The target is an EexN family lipoprotein from Flavobacteriales, possibly a single domain of it.

Target sequence: MKFKLFSIFALAIFATSSCSDPDAWDDEKKQVLIDKCDTEIYDCDCYVKTTVEAFPKAQDYNKTLENESANADAVEAYYQKLDGCMTE

Starting nanobody, numbered sequentially along the chain: QVQLVESGGGLVQPGGSLRLSCVDSRSIFSAYLLNWYRQAPGKERELVAALTSGGKTKYADSVKGRFTISRDNAKNTVYLQMRDLKPEDTAVYYCNLELIAHPENSPWGQGTQVTVSS

A model of the two together, with the target as the first chain:
């Protein structure tokens, strides 16, 4: 959890979910997916939706895709789910 | 940096055929999105064909029905079979093995020239 230093009631303004929840698919993490989406191949809204469904916890997405060769079966299964998003 | 090797290009008459090959040695070859691109002089590089790990294909409209992308996972090889070649198919052809989650790290080949001329 990213907690900005806030001494007394200085700032109740820092939402903990935006700072440090590795499991949440917040808007920032979804934008990273959109930026990676190959628009030549995929409908990117479909790509994001399919990714979130395949990895309900964003941390699991990151752990799995961080080392694709070590997680080859899981990576291949995920990529095959993206076939439904392929554009004409 | 990984370098892929395309082969099978050359000079061919209109109506002829060529088969391009691209070989990769990496262990996760079966997971890649396999792409062929081409670039003619003075034009932007364009997607010609794509093949997903699940076996779905996509083709540029200009090559549909004439080109076929395929793979042999045992040989870590992607193919582009080109039939009924036309002068407008003249270009350098590149293979690209795309890591969907890490497109910035996707390797490219050096290219193979295809020239269609009478």
């Amino acid at each position: 959890m990213k907690f900005k230093l806030f001494s007394i009631f200085a700032l109740a303004i820092f939402a903990t979910s935006s700072c440090s929840d590795p499991d949440a698919w917040d808007d920032e993490k979804k934008q990273v997916l959109i930026d990676k989406c190959d628009t030549e191949i995929y409908d990117c809204d479909c790509y994001v939706k399919t990714t979130v469904e395949a990895f309900p916890k964003a941390q699991d997405y990151n752990k799995t895709l961080e080392n694709e060769s070590a997680n080859a079966d899981a990576v291949e299964a995920y990529y095959q789910k993206l076939d439904g998003c392929m554009t004409e | 940096q990984v370098q892929l090797v395309e082969s099978g290009g050359g000079l061919v008459q209109p109506g002829g055929s060529l088969r391009l090959s691209c070989v990769d040695s990496r262990s996760i070859f079966s997971a890649y999105l396999l792409n062929w691109y081409r670039q003619a002089p003075g034009k932007e590089r364009e997607l010609v064909a794509a093949l997903t790990s699940g076996g779905k294909t996509k083709y540029a409209d200009s090559v549909k029905g004439r080109f076929t992308i395929s793979r042999d996972n045992a040989k870590n090889t992607v193919y582009l079979q080109m039939r009924d070649l036309k002068p407008e198919d003249t270009a350098v052809y590149y293979c690209n093995l795309e890591l969907i989650a890490h497109p910035e790290n996707s390797p490219w080949g050096q290219g193979t020239q295809v020239t269609v001329s009478s």

The structures here are computed rather than measured, so every effect on binding is a prediction too.

The first design, Thr52Val/Ala101Thr, ranks far lower than the starting nanobody, our initial incumbent. Before the edits, the binder's Thr52 in CDR2 hydrogen-bonds to the target's Asp83, while Ala101 in CDR3 sits against the target's Leu65 and Tyr79 and makes backbone hydrogen bonds to Lys36 and Tyr79. Valine removes the hydroxyl at one site, and threonine adds a branch at the other. Either could be responsible, and the modelled pose is too uncertain to tell.

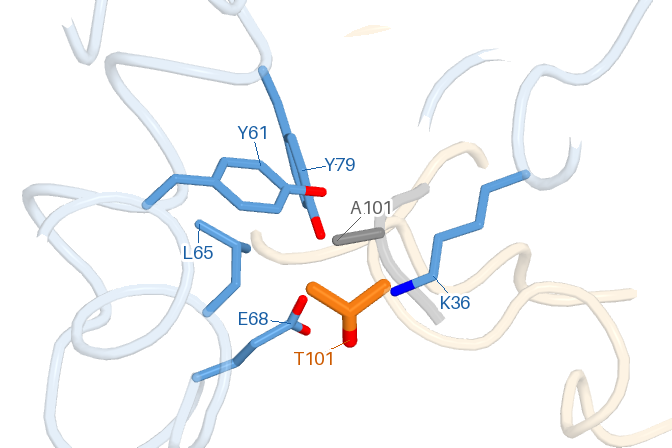
Ala101Thr laid onto the earlier pose near target Lys36, Leu65 and Tyr79, with the old side chain gray, the new one orange and target residues blue. In every panel, a dashed line is a polar contact in that particular model; the text follows the consensus of the predictions, so the two can differ.

Leu33Val/Ala101Gly ranks lower than the incumbent. In CDR1, Leu33 rests against the target's Ile41, but the shorter valine only grazes neighboring Tyr42. Gly101 keeps the backbone hydrogen bond to the target's Lys36 and loses the contacts with Leu65 and Tyr79. Both edits remove nonpolar surface, which plausibly loosens the fit.

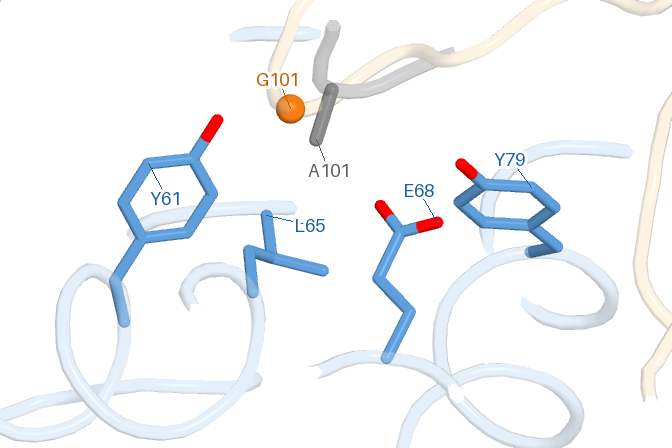
Ala101Gly with target Tyr61, Leu65, Glu68 and Tyr79.

Ile100Val leaves the ranking about level. This CDR3 residue still lies against the target's Tyr42 and Tyr79 as valine, although it gives up the contact with Leu82 and a backbone hydrogen bond to Tyr79. Covering the tyrosines seems to be the main job here. The incumbent stays.

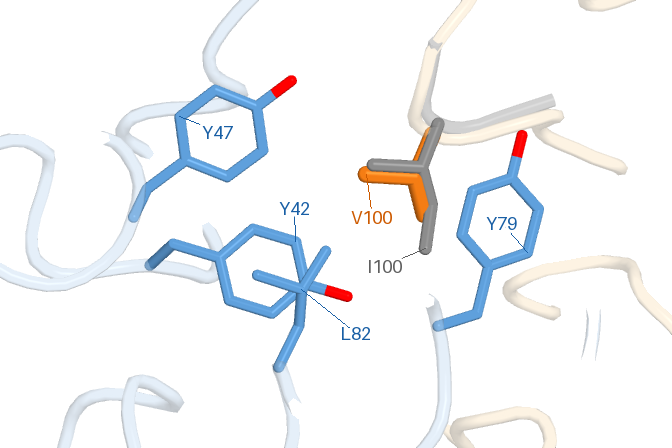
Ile100Val among target Tyr42, Tyr47, Tyr79 and Leu82.

Thr57Gln is expected to make little difference and is not kept. Threonine and glutamine alike only brush the target's Met86, so this CDR2 position appears to have little stake in the interface.

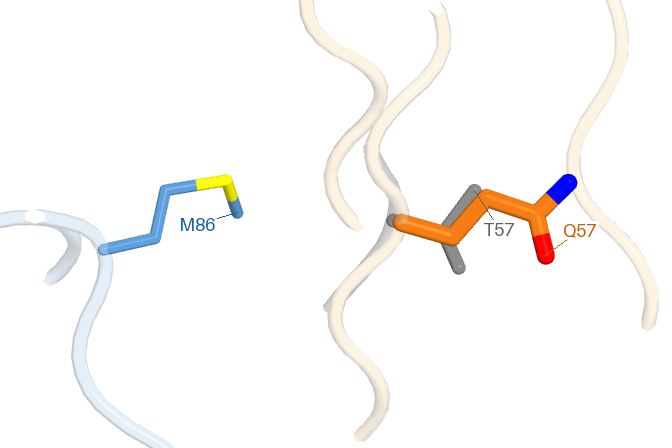
Thr57Gln beside target Met86.

Ile28Met/Thr52Ser ranks higher and becomes the incumbent. In CDR1, Ile28 touched the target's Ser69, whereas the longer, flexible methionine also spreads over Glu68, Ala72 and Val75. Ser52 keeps the hydrogen bond to the target's Asp83 while shedding threonine's close packing against Asp83 and Met86. Elsewhere, the binder's Tyr32 picks up Glu68 and Tyr79, and its Ile100 loses Leu82 and the backbone bond to Tyr79. Methionine's wider reach is an appealing explanation, but the edits share the credit.

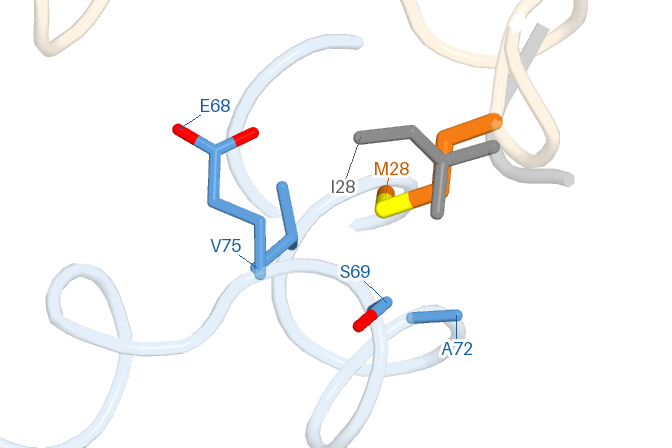
Ile28Met with target Glu68, Ser69, Ala72 and Val75.

With Ser27His/Ser30Arg, both in CDR1, the ranking hardly moves, and the incumbent stands. Position 27 has no lasting contact with the target as either residue. Ser30 only skims the target's Glu76, while arginine forms salt bridges with Asp73 and Glu76. That looks attractive, but exposed charges already interact well with water, which may be why pairing them brings no net gain.

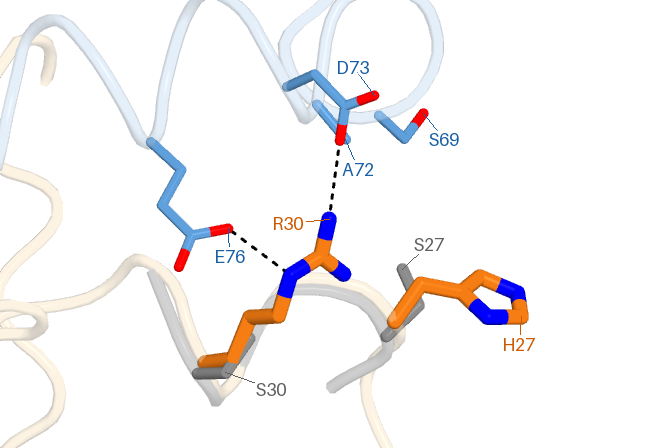
Ser30Arg and Ser27His near target Ser69, Ala72, Asp73 and Glu76.

Glu98Ser/Pro103Ser, a pair of CDR3 edits, is expected to hurt. Glu98 lies against the target's Asp38 despite their matching charges, and serine removes the contact along with any repulsion. Pro103 leans on the target's Lys36, which Ser103 scarcely reaches, and the binder's Ala101 loses its backbone bond to that lysine. Any electrostatic relief seems outweighed by lost packing or a floppier loop.

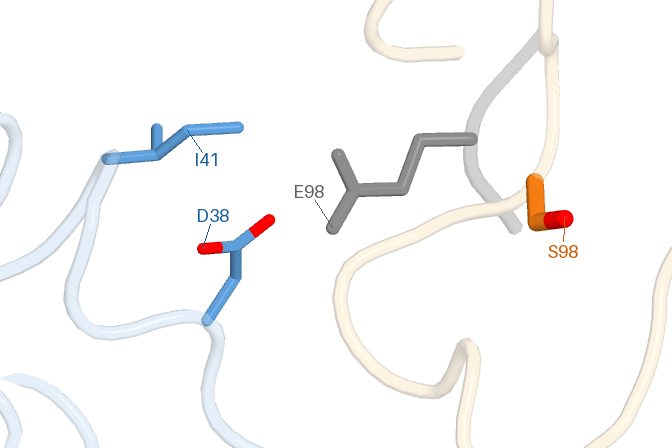
Glu98Ser near target Asp38 and Ile41.

Ser52Met/Ser53Gly ranks far below the incumbent. Methionine replaces the small hydroxyl-bearing side chain that bonded to the target's Asp83. Ser53 had only glancing contact with the target's Glu76, Tyr79 and Gln80, though glycine there could make CDR2 more flexible. No reliable pose emerges, so crowding and a lost hydrogen bond at position 52 remain suspicions.

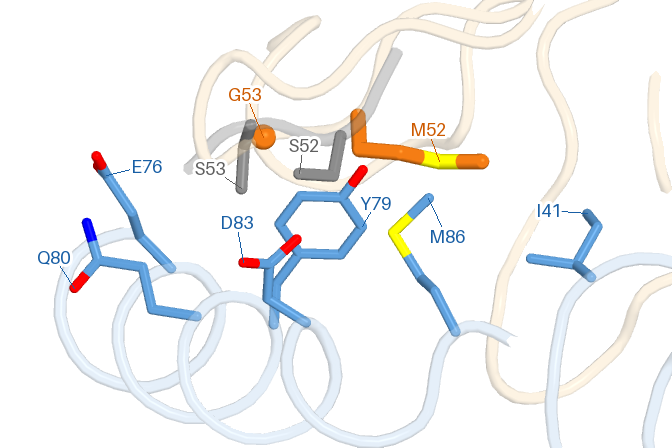
Ser52Met and Ser53Gly near target Glu76, Tyr79, Gln80, Asp83 and Met86.

Pro103Ala, on its own, ranks lower. Alanine no longer holds the contact proline made with the target's Lys36. The changes spread further, with the binder's Lys56, Lys58 and Glu98 losing packing while other residues gain contacts. As both serine and alanine appear in lower-ranked designs, proline's ring probably matters, as a surface for the lysine or as a brace for CDR3.

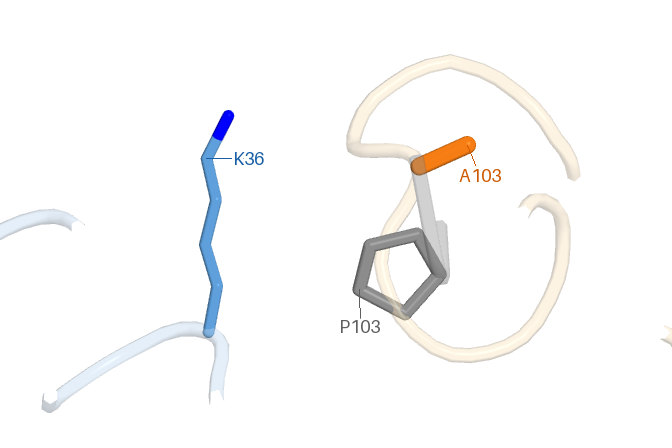
Pro103Ala beside target Lys36.

Leu99Asp is expected to help, and it joins the incumbent. This CDR3 leucine had no persistent partner on the target, whereas aspartate hydrogen-bonds to the target's Tyr79. The binder's Ala31 also settles against Tyr79, as its Tyr32 lets go of Tyr79 and Glu68. Trading an idle hydrophobic side chain for a hydrogen-bond acceptor may explain the gain, which comes even though Asp99 sits close to the negatively charged Glu68.

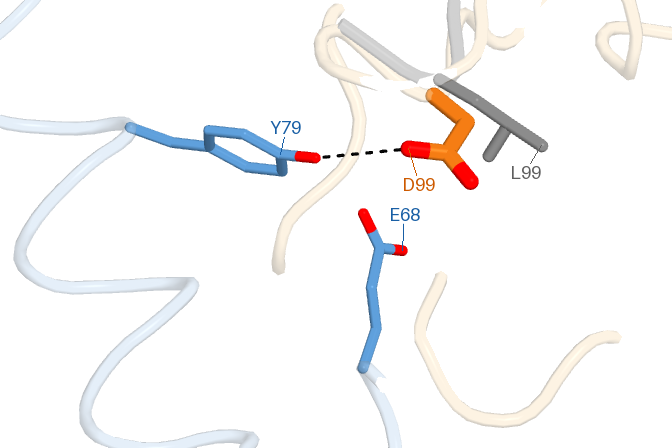
Leu99Asp with target Glu68 and Tyr79.

Ser52Asp ranks lower than the new incumbent. Serine's hydrogen bond to the target's Asp83 gives way to a close approach between two carboxylates, and new packing against Met86 does not make up for it. Like charges were tolerated at position 99, but here the charge displaces an existing hydrogen bond, which likely accounts for the difference.

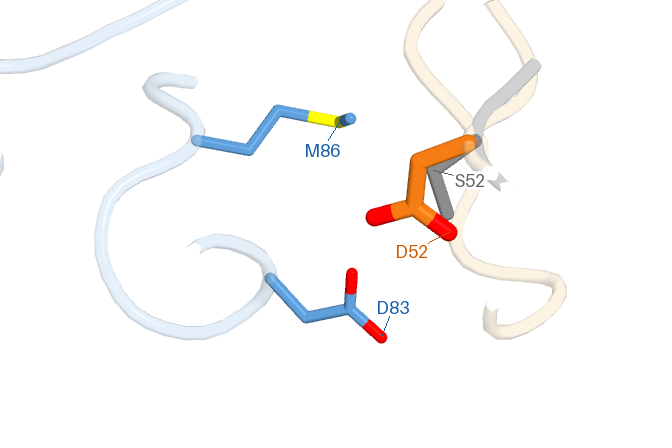
Ser52Asp with target Asp83 and Met86.

Ser30Leu/Leu33Ala is expected to hurt badly. At position 30, leucine makes the same faint contact with the target's Glu76 that serine did. Ala33, however, loses the target's Ile41 and only just reaches Tyr42, and the binder's framework Leu47 comes off Ile41 too. This echoes the valine at position 33 and points to uncovering Ile41 as the likelier cause, though neither shortening was tested alone.

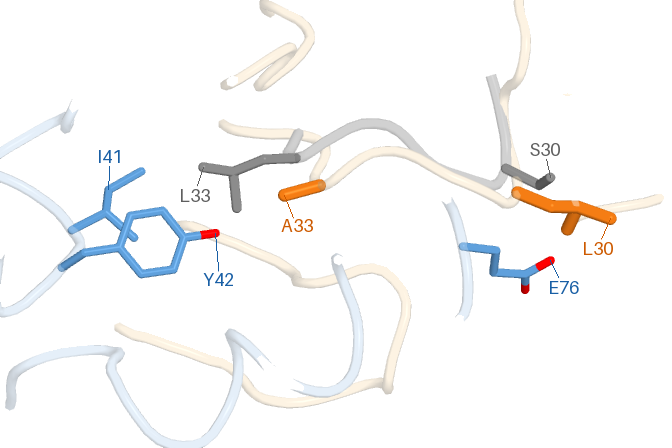
Leu33Ala and Ser30Leu with target Ile41, Tyr42 and Glu76.

Ala31Leu/Ile100Leu ranks higher and takes over as the incumbent. In CDR1, Ala31 touched the target's Glu76 and Tyr79, and leucine extends that footprint along the helix to Ala72 and Val75. Leu100 meets the target's Tyr42 and Tyr79 just as isoleucine did. The added hydrophobic coverage at position 31 is the more visible change, although its effect is not isolated. The binder's Met28 gives up Ala72, and its Asp99 loses the hydrogen bond to Tyr79, so that bond is apparently dispensable in this setting.

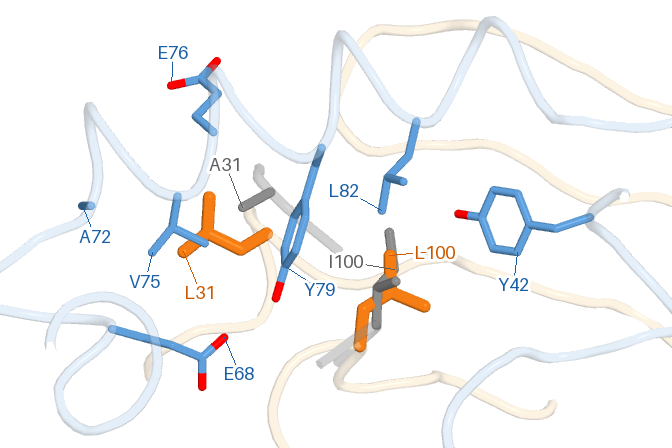
Ile100Leu and Ala31Leu with target Tyr42, Ala72, Val75, Glu76, Tyr79 and Leu82.

Asn35Arg/Leu100His ranks much lower. Asn35 in CDR1 barely reached the target's Ile41, while arginine lies against it and forms a salt bridge with Asp38. His100 keeps both target tyrosines, hydrogen-bonds to Tyr42 and adds Leu82. The binder's Glu98 and Lys58 lose some packing, but the contacts do not really explain so large a drop. Burying polar groups against hydrophobic residues may cost more than the new bonds return.

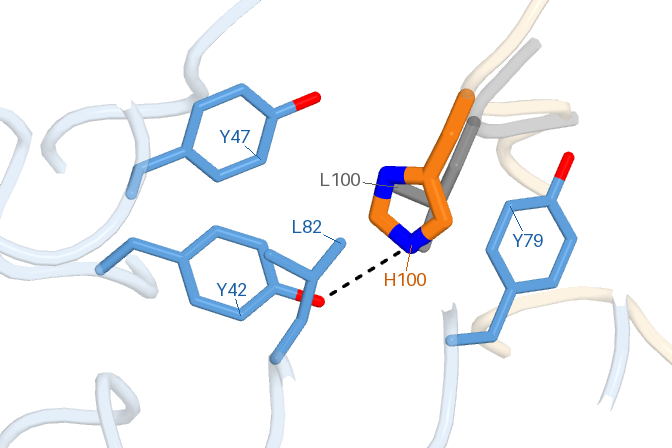
Leu100His among target Tyr42, Tyr47, Tyr79 and Leu82.

For Leu33Trp/Thr57Ile, the ranking is also far lower. Tryptophan retains the target's Ile41, spreads onto Tyr42, Leu82, Asp83 and Met86, and hydrogen-bonds to the backbone of Tyr79. Ile57, like threonine, only grazes Met86. Meanwhile the binder's Leu31, Glu98 and Ala101 lose contacts with Val75, Asp38 and Glu68, respectively. Since position 57 tolerated glutamine, the bulky ring is the stronger suspect, perhaps wedging the surrounding interface out of place.

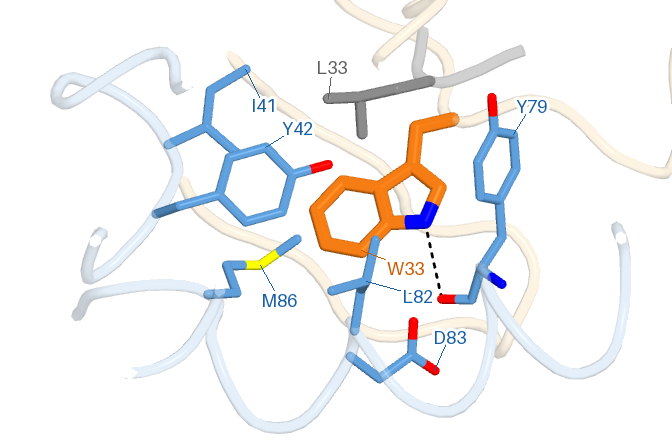
Leu33Trp with target Ile41, Tyr42, Tyr79, Leu82, Asp83 and Met86.

Ser52Gln is expected to hurt severely. The complex cannot be modelled with confidence once glutamine replaces the serine that bonded to the target's Asp83. Glutamine can donate hydrogen bonds too, so polarity alone seems insufficient. Taken with the valine, methionine and aspartate designs, this suggests that the site needs a hydroxyl on a short side chain.

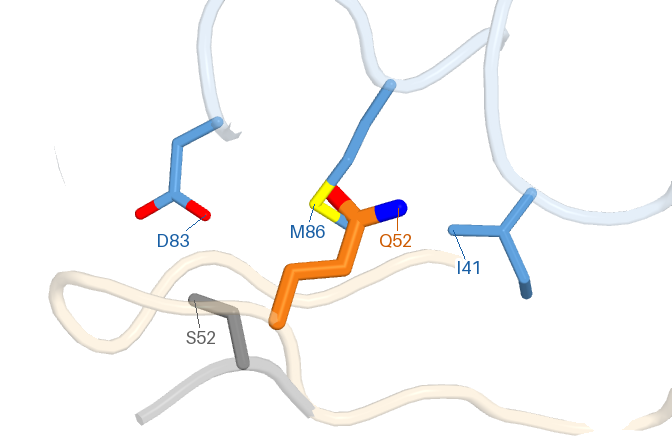
Ser52Gln laid onto the earlier pose near target Ile41, Asp83 and Met86.

Leu31Ala/Glu98Lys falls far lower in the ranking. Back at alanine, position 31 keeps the target's Tyr79 but loses Ala72, Val75 and Glu76. Lys98 turns the like-charge pairing with the target's Asp38 into a salt bridge, and the binder's Asp99 regains its bond to Tyr79, yet these do not rescue the design. The result fits an important role for Leu31, though the lysine may contribute, and the binder's Leu47 also loses Ile41.

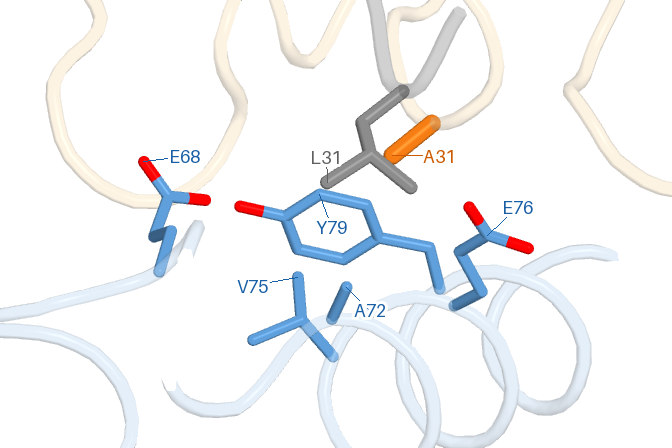
Leu31Ala with target Glu68, Ala72, Val75, Glu76 and Tyr79.

Leu33Ile/Glu98Arg ranks lower than the incumbent. Isoleucine preserves the contact with the target's Ile41, and arginine both lies against Asp38 and forms a salt bridge with it. The binder's Leu47 again comes away from Ile41, as it did with serine and lysine at position 98. That loss or isoleucine's different branching could be the cost, but the contacts leave the cause unsettled.

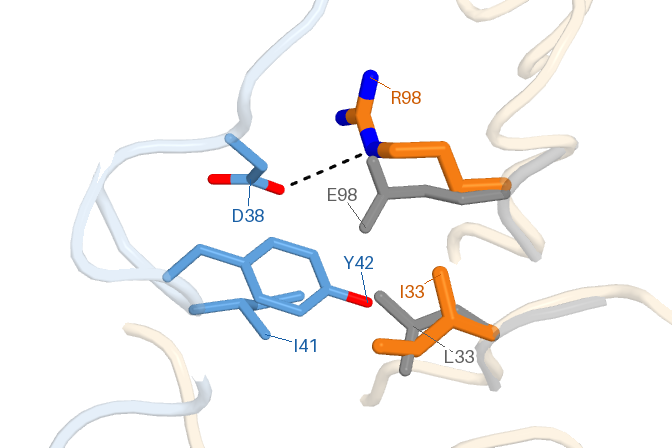
Glu98Arg and Leu33Ile with target Asp38, Ile41 and Tyr42.

The best design overall carries Ile28Met/Ala31Leu/Thr52Ser/Leu99Asp/Ile100Leu. It ranks far higher than the starting nanobody, and its interface is predicted with confidence.

Final sequence: QVQLVESGGGLVQPGGSLRLSCVDSRSMFSLYLLNWYRQAPGKERELVAALSSGGKTKYADSVKGRFTISRDNAKNTVYLQMRDLKPEDTAVYYCNLEDLAHPENSPWGQGTQVTVSS

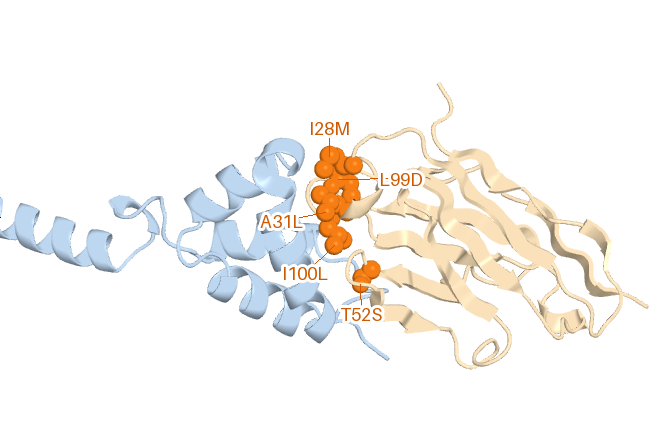
The final complex, with the target pale blue, the binder pale orange and the side chains that differ from the start shown as orange spheres.

Against this target, the predictions favor well-fitted nonpolar side chains across the middle of the interface. The binder's Leu31 covers the target's helical face from Ala72 to Tyr79, with Met28 beside it on Glu68 and Ser69. Leu33 and framework Leu47 hold the target's Ile41, and designs with a smaller, larger or differently branched residue at position 33 all rank lower, albeit alongside other edits. Position 100 suits an aliphatic side chain against the target's Tyr42 and Tyr79. Nearby, the models favor keeping Ala101, whose backbone bonds to Lys36 and Tyr79, and Pro103 against Lys36.

Among polar positions, the clearest predicted preference is for serine or threonine at binder position 52, facing the target's Asp83. Longer or acidic side chains there are best avoided. Aspartate is favored over leucine at position 99. The binder's Lys56 and Lys58, never edited, hydrogen-bond to the target's Asp83, Glu40 and Thr87, while positions 27, 30 and 57 appear to offer little.

Finally, the predictions give no reason to chase this acidic target's charges. Every design that adds a salt bridge from binder position 30, 35 or 98 ranks level or lower, and the best one leaves Glu98 and Asp99 beside the target's Asp38 and Glu68. Preserving the hydrophobic fit and the small hydroxyl at position 52 is expected to matter more.